The target was Immunity protein 8 from Paenibacillus.

Target sequence: MSISSFIVFECKNSPSACNLLNSIRTLCTKVNMFFDSDDEKYDIEGELKYTRIYISDKPFKEDYVRTISFSVHDEPYDFQIVTFDWDNMKNEYFKAIVSDDFDGNEDLLFQFLFALLHEYSDAKVWMEEDWFYTFPDLERIKDSYNNSWCYIDPINI

Starting minibinder sequence: GKEERERLKALLFEAFDYMEFDLTDEDAERIVDKHKTRKDVNRLIDKAMFVDFSSDQDLVEWALQ

Modelled complex:
């Protein structure tokens, strides 16, 4: 059963898709990850509304390249804004970055999300469960890494 | 209620517009009849973002399955 990985921001702190794309491109270079993007869509004012990105741990031109793709969103529509019944703070979150093709590549997903949340420490990872992963959670996971990390409540890690 | 039903339809209209598709009021009603809650409508929309639909009719048929 495929689940989605969401990177969520509190709406008051949500970066633009353009800033996210530029930051991701830069961080991938810093951490020796490979980056590509396509399917850019722009609003009527010419601002980036949507793009698809691809990450890997190998150059894309090589054989047997594993890839995770993400959709990156800009304009926070009501359907992209979520609150969580289980979240005591009841903050509104914007679902800025989404992937559903990471199954079997949870280590690559972790490497990317660790780097991303290092730059955006207020972001959280939501895997369709009743919990978030925060950057401190990812730091603990890194210390005793296991490929099942994104299927386990971080309170048990 | 009627107010919540209209809110759910508004989410669908917004999501279809975001995906650059048209949605009729009739089809929005049919989708809400099947996906009765905000949680269910949000889940439907989230899953739709990963499917490459050829037309708004294909998206509507998929949503009603």

Every structure here was predicted, and every binding outcome was computed from those structures rather than measured.

The first candidate combined L11V, N42L and M49Y, and was predicted to bind much more tightly than the starting design. In the binder's third helix, Met49 had rested on the target's Phe79. Tyr49 instead lay against the target's Tyr50, Ser71 and His73, with backbone hydrogen bonds to Tyr50 and Arg52. Leu42 packed on Phe79, which Asn42 had only grazed, while the smaller Val11 in the first helix drew back from it. The binder's Arg38 also gained a salt bridge to the target's Asp78. Broader packing plausibly helped, though no single edit could be credited. All three were carried forward in the new incumbent, the best design so far.

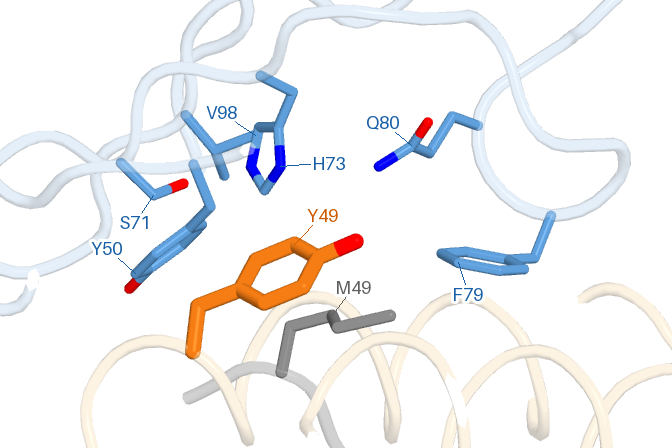
M49Y near the target's Tyr50, Ser71, His73 and Phe79, with the old side chain gray, the new one orange and target residues blue. These views use one predicted model apiece and draw its polar contacts as dashes; only those that persist from model to model count as bonds in the text.

V51L, in the loop after the third helix, was predicted to weaken binding sharply. Valine and leucine both just brushed the target's Arg52, so the local contacts did not explain the drop. Nearby, the binder's Lys47 lost a hydrogen bond to the target's Ser2, and its Phe50 lost contact with Ser69.

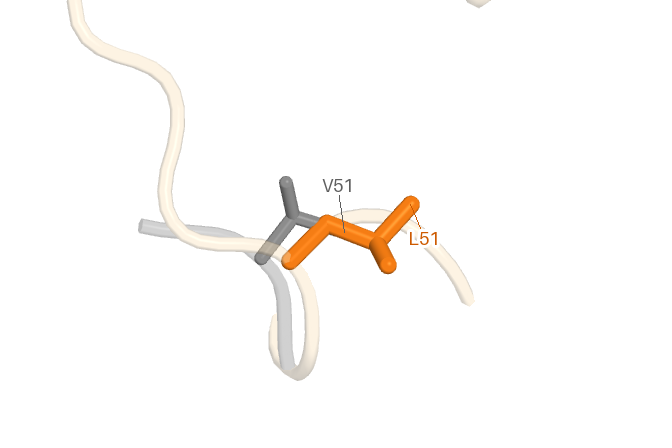
V51L, with no target residue close enough to be drawn.

With E14H and L42V, predicted binding was reduced. Glu14, in the first helix, had packed on the target's Tyr77 and Phe79 while sitting near the like-charged Asp78. Histidine replaced that repulsion with a hydrogen bond but gave up Tyr77. Val42 scarcely reached Phe79, and the binder's Arg38 lost its salt bridge. The thinner packing may have outweighed any relief from the charge.

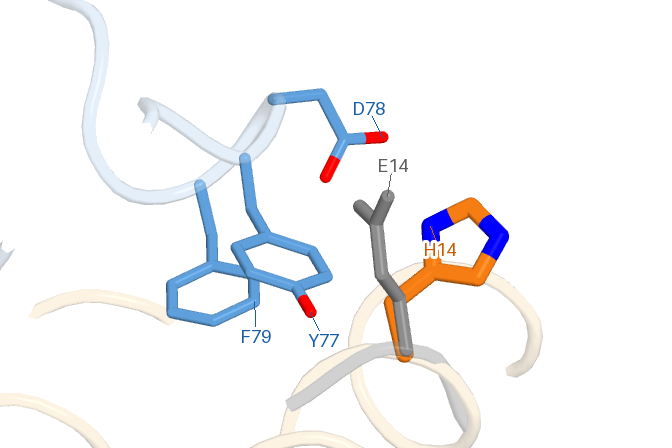
E14H beside the target's Tyr77, Asp78 and Phe79.

The calculation strongly disfavored the next candidate, E14G, Y18E and D46V, which could not be placed reliably on the target. In the incumbent, Tyr18 of the first helix had packed among the target's Lys49, Tyr50, His73, Tyr77 and Phe79 and hydrogen-bonded to His73 and Gln80. Glutamate offered no ring for that aromatic patch. Glycine also tends to loosen helices, and valine could not keep Asp46's salt bridge to the target's Lys95, so any of the three could have contributed.

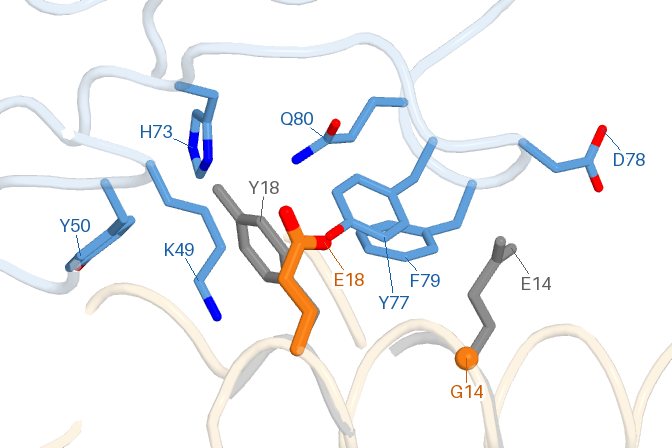
Y18E and E14G laid onto the incumbent's pose, near the target's Lys49, His73, Tyr77 and Phe79.

E20Q, L42V and F50T were together predicted to weaken binding greatly, and the pose was uncertain. The binder's Phe50 had spread across the target's Ser69, Phe70, Ser71, Val98, Ser99 and Asp100, a surface probably too wide for threonine. Glutamine also removed the charge that paired the loop residue Glu20 with the target's Lys49, and valine shortened another side chain resting on Phe79.

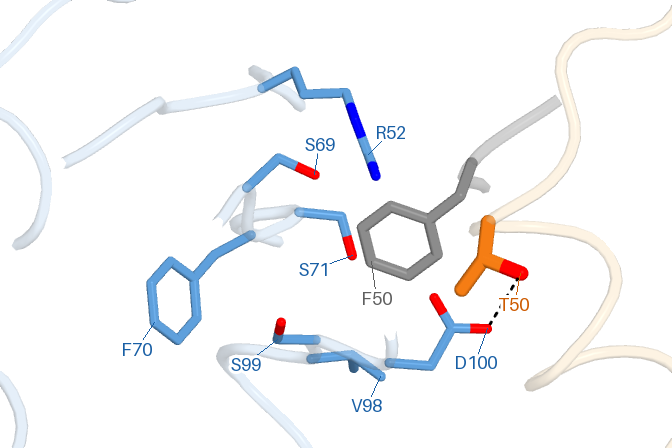
F50T with the target's Ser69, Phe70, Ser71, Val98, Ser99 and Asp100.

A candidate carrying A15L, K47Y and D52E was predicted to bind far more weakly, with no dependable pose. The binder's Ala15 had sat against the target's Phe79, where leucine may have been too bulky. Lys47, in the third helix, had hydrogen-bonded to the target's Ser2 and Ser4 and formed a salt bridge with Asp100, which tyrosine could not do. Glutamate kept the charge that paired the binder's Asp52 with the target's Arg52, but changed its reach.

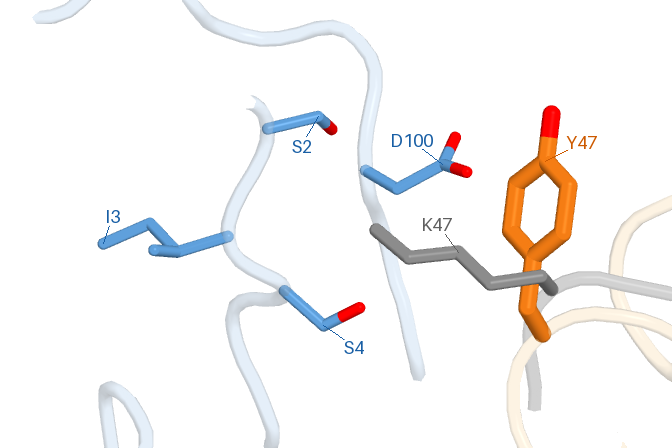
K47Y laid onto the incumbent's pose, near the target's Ser2, Ser4 and Asp100.

Predicted binding was greatly reduced by L42V with Y49D. Val42 still packed on the target's Phe79, and Asp49 hydrogen-bonded to His73, but the tyrosine's packing against the target's Tyr50, Ser71 and His73 was gone. Since L42V had also appeared in a candidate with a milder loss, trading the ring for a small, charged group seemed the likelier culprit.

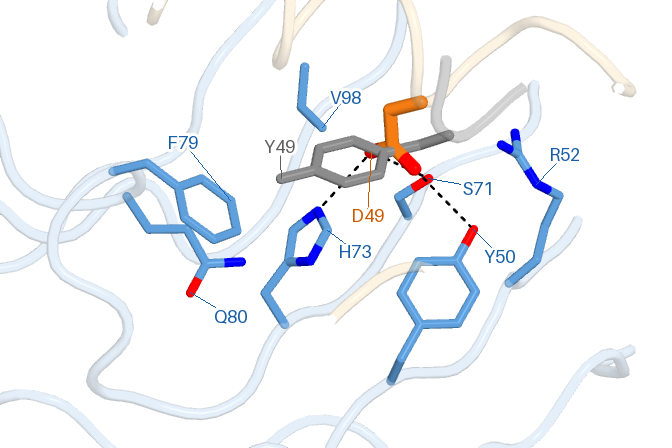
Y49D near the target's Tyr50, Arg52, Ser71 and His73.

The single edit D46Y was heavily disfavored by the calculation and left the binder's placement in doubt. Asp46, in the third helix, had packed on the target's Phe6 while pairing with Lys95. Tyrosine removed the charge and added considerable bulk. Together with the earlier valine, this suggested that the site suited a compact acid better than a more hydrophobic group.

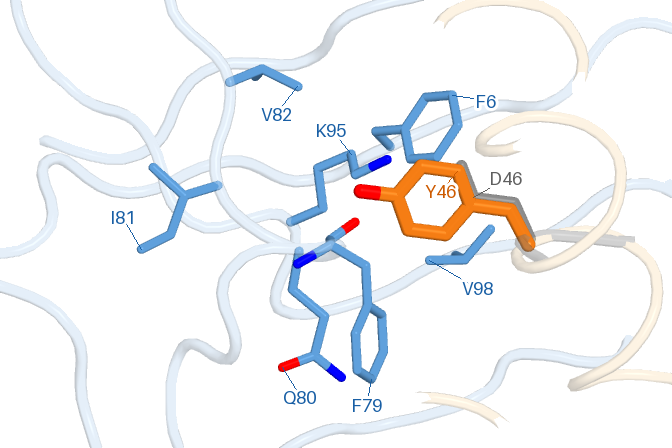
D46Y laid onto the incumbent's pose, near the target's Phe6, Lys95 and Val98.

E20D and K47V were predicted to strengthen binding. The shorter Asp20 kept the salt bridge to the target's Lys49 but no longer touched Lys41. Val47 made no lasting contact, surrendering lysine's links to the target's Ser2, Ser4 and Asp100, while the binder's Asp46 gained packing on Val98. With contacts mostly lost, the gain had no obvious explanation. Both edits entered the incumbent.

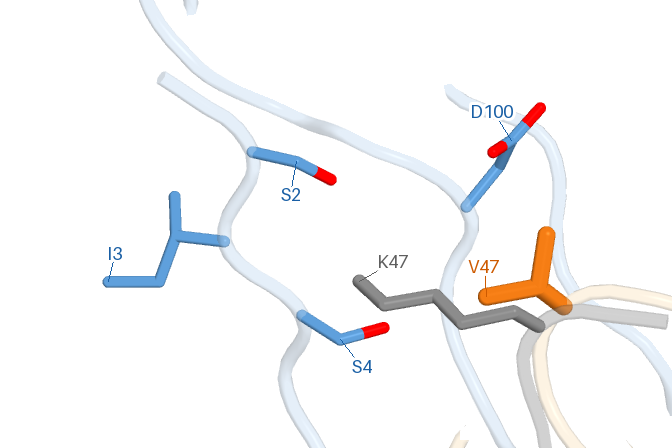
K47V near the target's Ser2, Ser4 and Asp100.

Pairing Y49F with V51R was predicted to weaken binding severely, and no trustworthy pose emerged. The binder's Tyr49 by then had a hydrogen bond to the target's Gln80, and phenylalanine kept the ring but lacked the hydroxyl. Arginine at binder position 51 brought a positive charge near the target's Arg52. Because that position had already been sensitive to leucine, the loss could not be pinned on the missing hydroxyl.

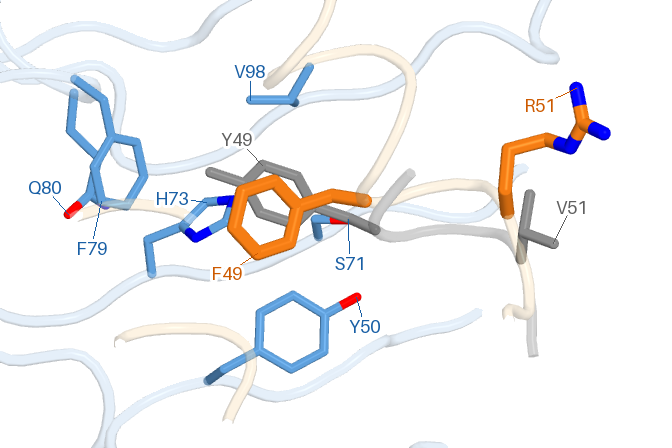
Y49F and V51R, with the target's Tyr50, Ser71, His73 and Gln80.

I45V left predicted binding essentially unchanged. Both side chains packed from the third helix onto the target's Phe79, so isoleucine's extra carbon appeared dispensable. The salt bridge between the binder's Arg38 and the target's Asp78 disappeared without evident cost. The incumbent kept Ile45.

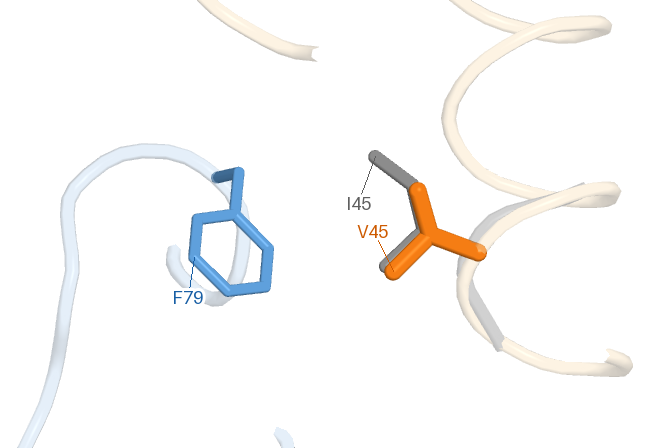
I45V beside the target's Phe79.

Next came V47K, which the calculation favored. The restored lysine lightly touched the target's Ser2 and Ser4, where valine had made no sustained contact. Such faint contacts explained little, though lysine generally suits an exposed helical position better than valine does. This candidate became the incumbent. It differed from the first candidate only by E20D, which pointed to Asp20 as the useful half of the earlier pair.

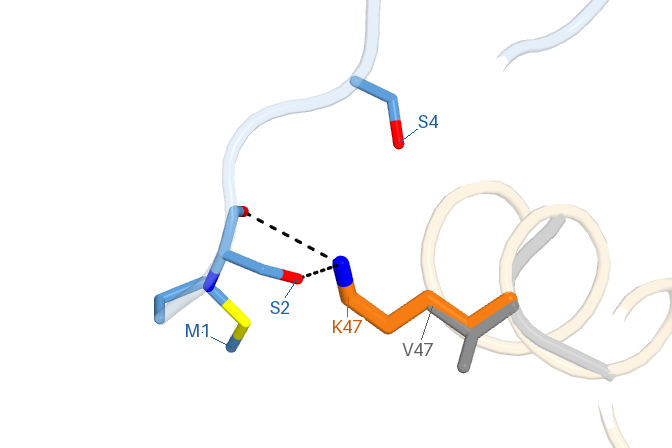
V47K near the target's Met1, Ser2 and Ser4.

With L42S and F50L, the binder was predicted to bind much more weakly. Ser42 hydrogen-bonded to the target's Lys95 but abandoned Phe79. Leu50 kept only Val98 and Asp100 from the broad target surface that phenylalanine had covered, and the binder's Tyr18 lost contact with His73 and Gln80. New polar contacts, including a salt bridge from the binder's Lys47 to Asp100, apparently could not make up for the lost packing.

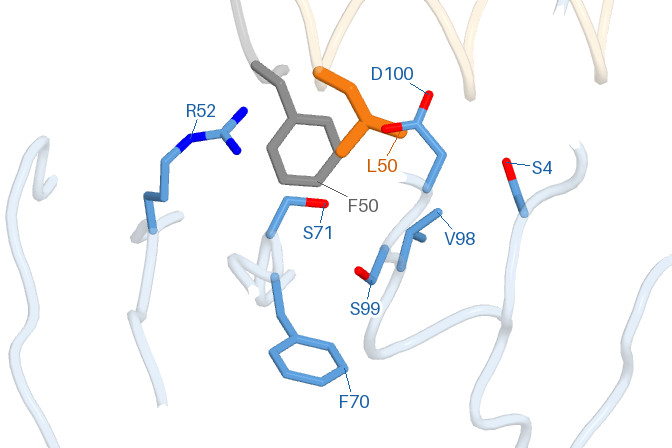
F50L near the target's Phe70, Ser71, Val98 and Asp100.

R38F with F50L also reduced predicted binding steeply. Arg38, in the third helix, had held the target's Asp78 through a salt bridge and a hydrogen bond to its backbone, whereas phenylalanine found no regular partner. Leu50 retained most of its predecessor's contacts this time, though not Val98, and the binder's Tyr49 came away from the target's Ser71. The two leucine results hinted that a flat ring filled this site better, but F50L was never tested alone.

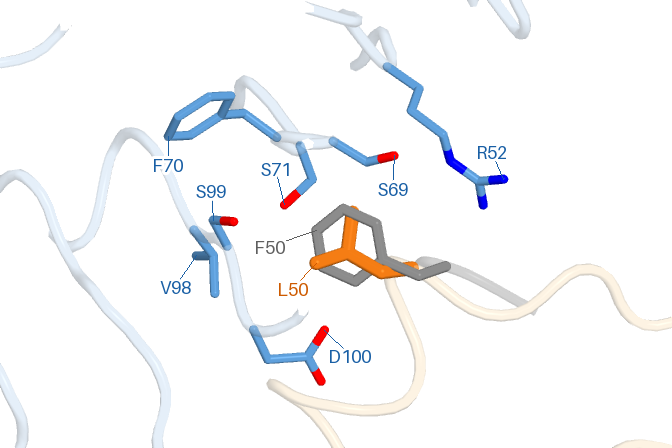
F50L with the target's Arg52, Ser69, Phe70, Ser71 and Val98.

The combination of V11F, D20E and R38K was predicted to weaken binding. Phe11 packed on the target's Asp78 and Phe79 more fully than valine had. However, Glu20 touched the target's Lys41 without bridging to Lys49, and Lys38 failed to hold Asp78 despite keeping a positive charge. Arginine's longer reach and forked tip may have mattered, and the result also fitted the earlier preference for Asp20.

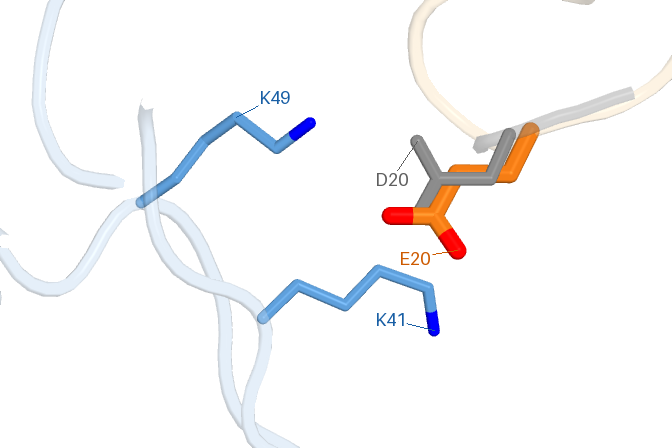
D20E with the target's Lys41 and Lys49.

E14Y, Y18R and Y49E made a candidate that the calculation strongly disfavored and could not position with confidence. The binder's Tyr18 and Tyr49 had both packed on the target's Tyr50 and His73 and hydrogen-bonded to Gln80. Charged side chains were probably poor substitutes for those rings, and Arg18 would also have sat near the target's positive Lys49. Whatever Tyr14 offered near Phe79 did not rescue the design.

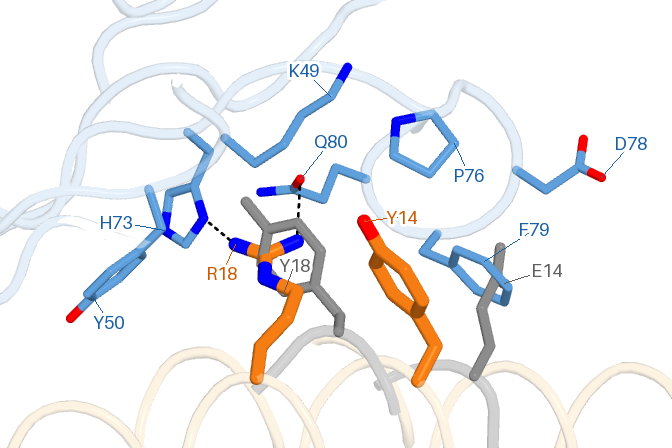
Y18R and E14Y near the target's Lys49, Tyr50, His73 and Phe79.

For E14R with R43F, predicted binding was far weaker, and the binder shifted on the target. Arginine might have complemented the target's Asp78, but it left the Tyr77 and Phe79 site and merely skimmed Ser2. In the third helix, Phe43 lost Arg43's salt bridge to the target's Glu128 and gained nothing lasting. The shift also cost the binder's Phe50 its contact with Ser69, and either edit could have triggered it.

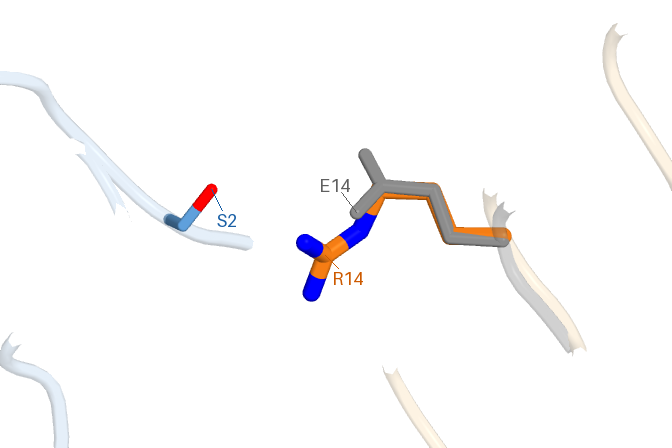
E14R near the target's Ser2, with the old binder laid onto the new pose.

The best design overall was the incumbent produced by V47K, carrying L11V, E20D, N42L and M49Y relative to the start. It had a confidently modelled interface and was predicted to bind much more tightly than the starting design.

Final sequence: GKEERERLKAVLFEAFDYMDFDLTDEDAERIVDKHKTRKDVLRLIDKAYFVDFSSDQDLVEWALQ

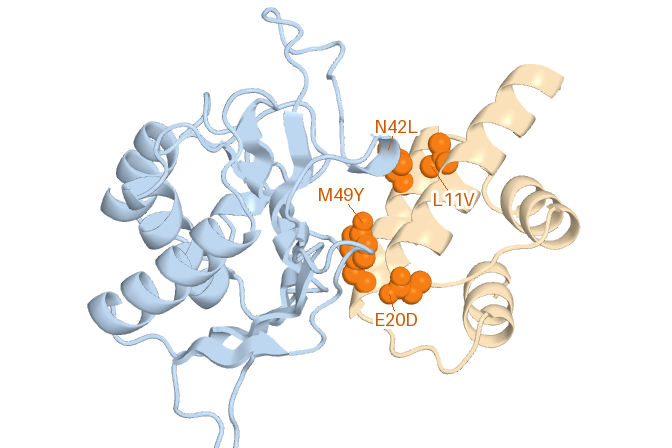
The final complex, with the target pale blue, the binder pale orange and side chains that differ from the start as orange spheres.

Against this target, the predictions favored an interface built on aromatic rings. The binder's Tyr18 and Tyr49 shared the target's Tyr50, His73 and Gln80, supplying both packing and hydrogen bonds, while its Phe50 covered the strands around Ser71 and Val98. The target's Phe79 was best surrounded by modest nonpolar side chains: alanine at binder position 15, leucine at 42, and isoleucine or valine at 45.

Around that core, the predictions favored matching charges of the right length. The binder's Asp20, Asp46 and Asp52 met the target's Lys49, Lys95 and Arg52, and its Arg38 and Arg43 met Asp78 and Glu128. Lysine was preferred to valine at binder position 47, and no candidate replacing Glu14 came out ahead, despite the nearby like charge.

The clearest edits to avoid were D46Y and V51L, each disfavored alone. The calculation also went against every candidate that put a charge in place of either key tyrosine or shrank the binder's Phe50, although those edits always came with others.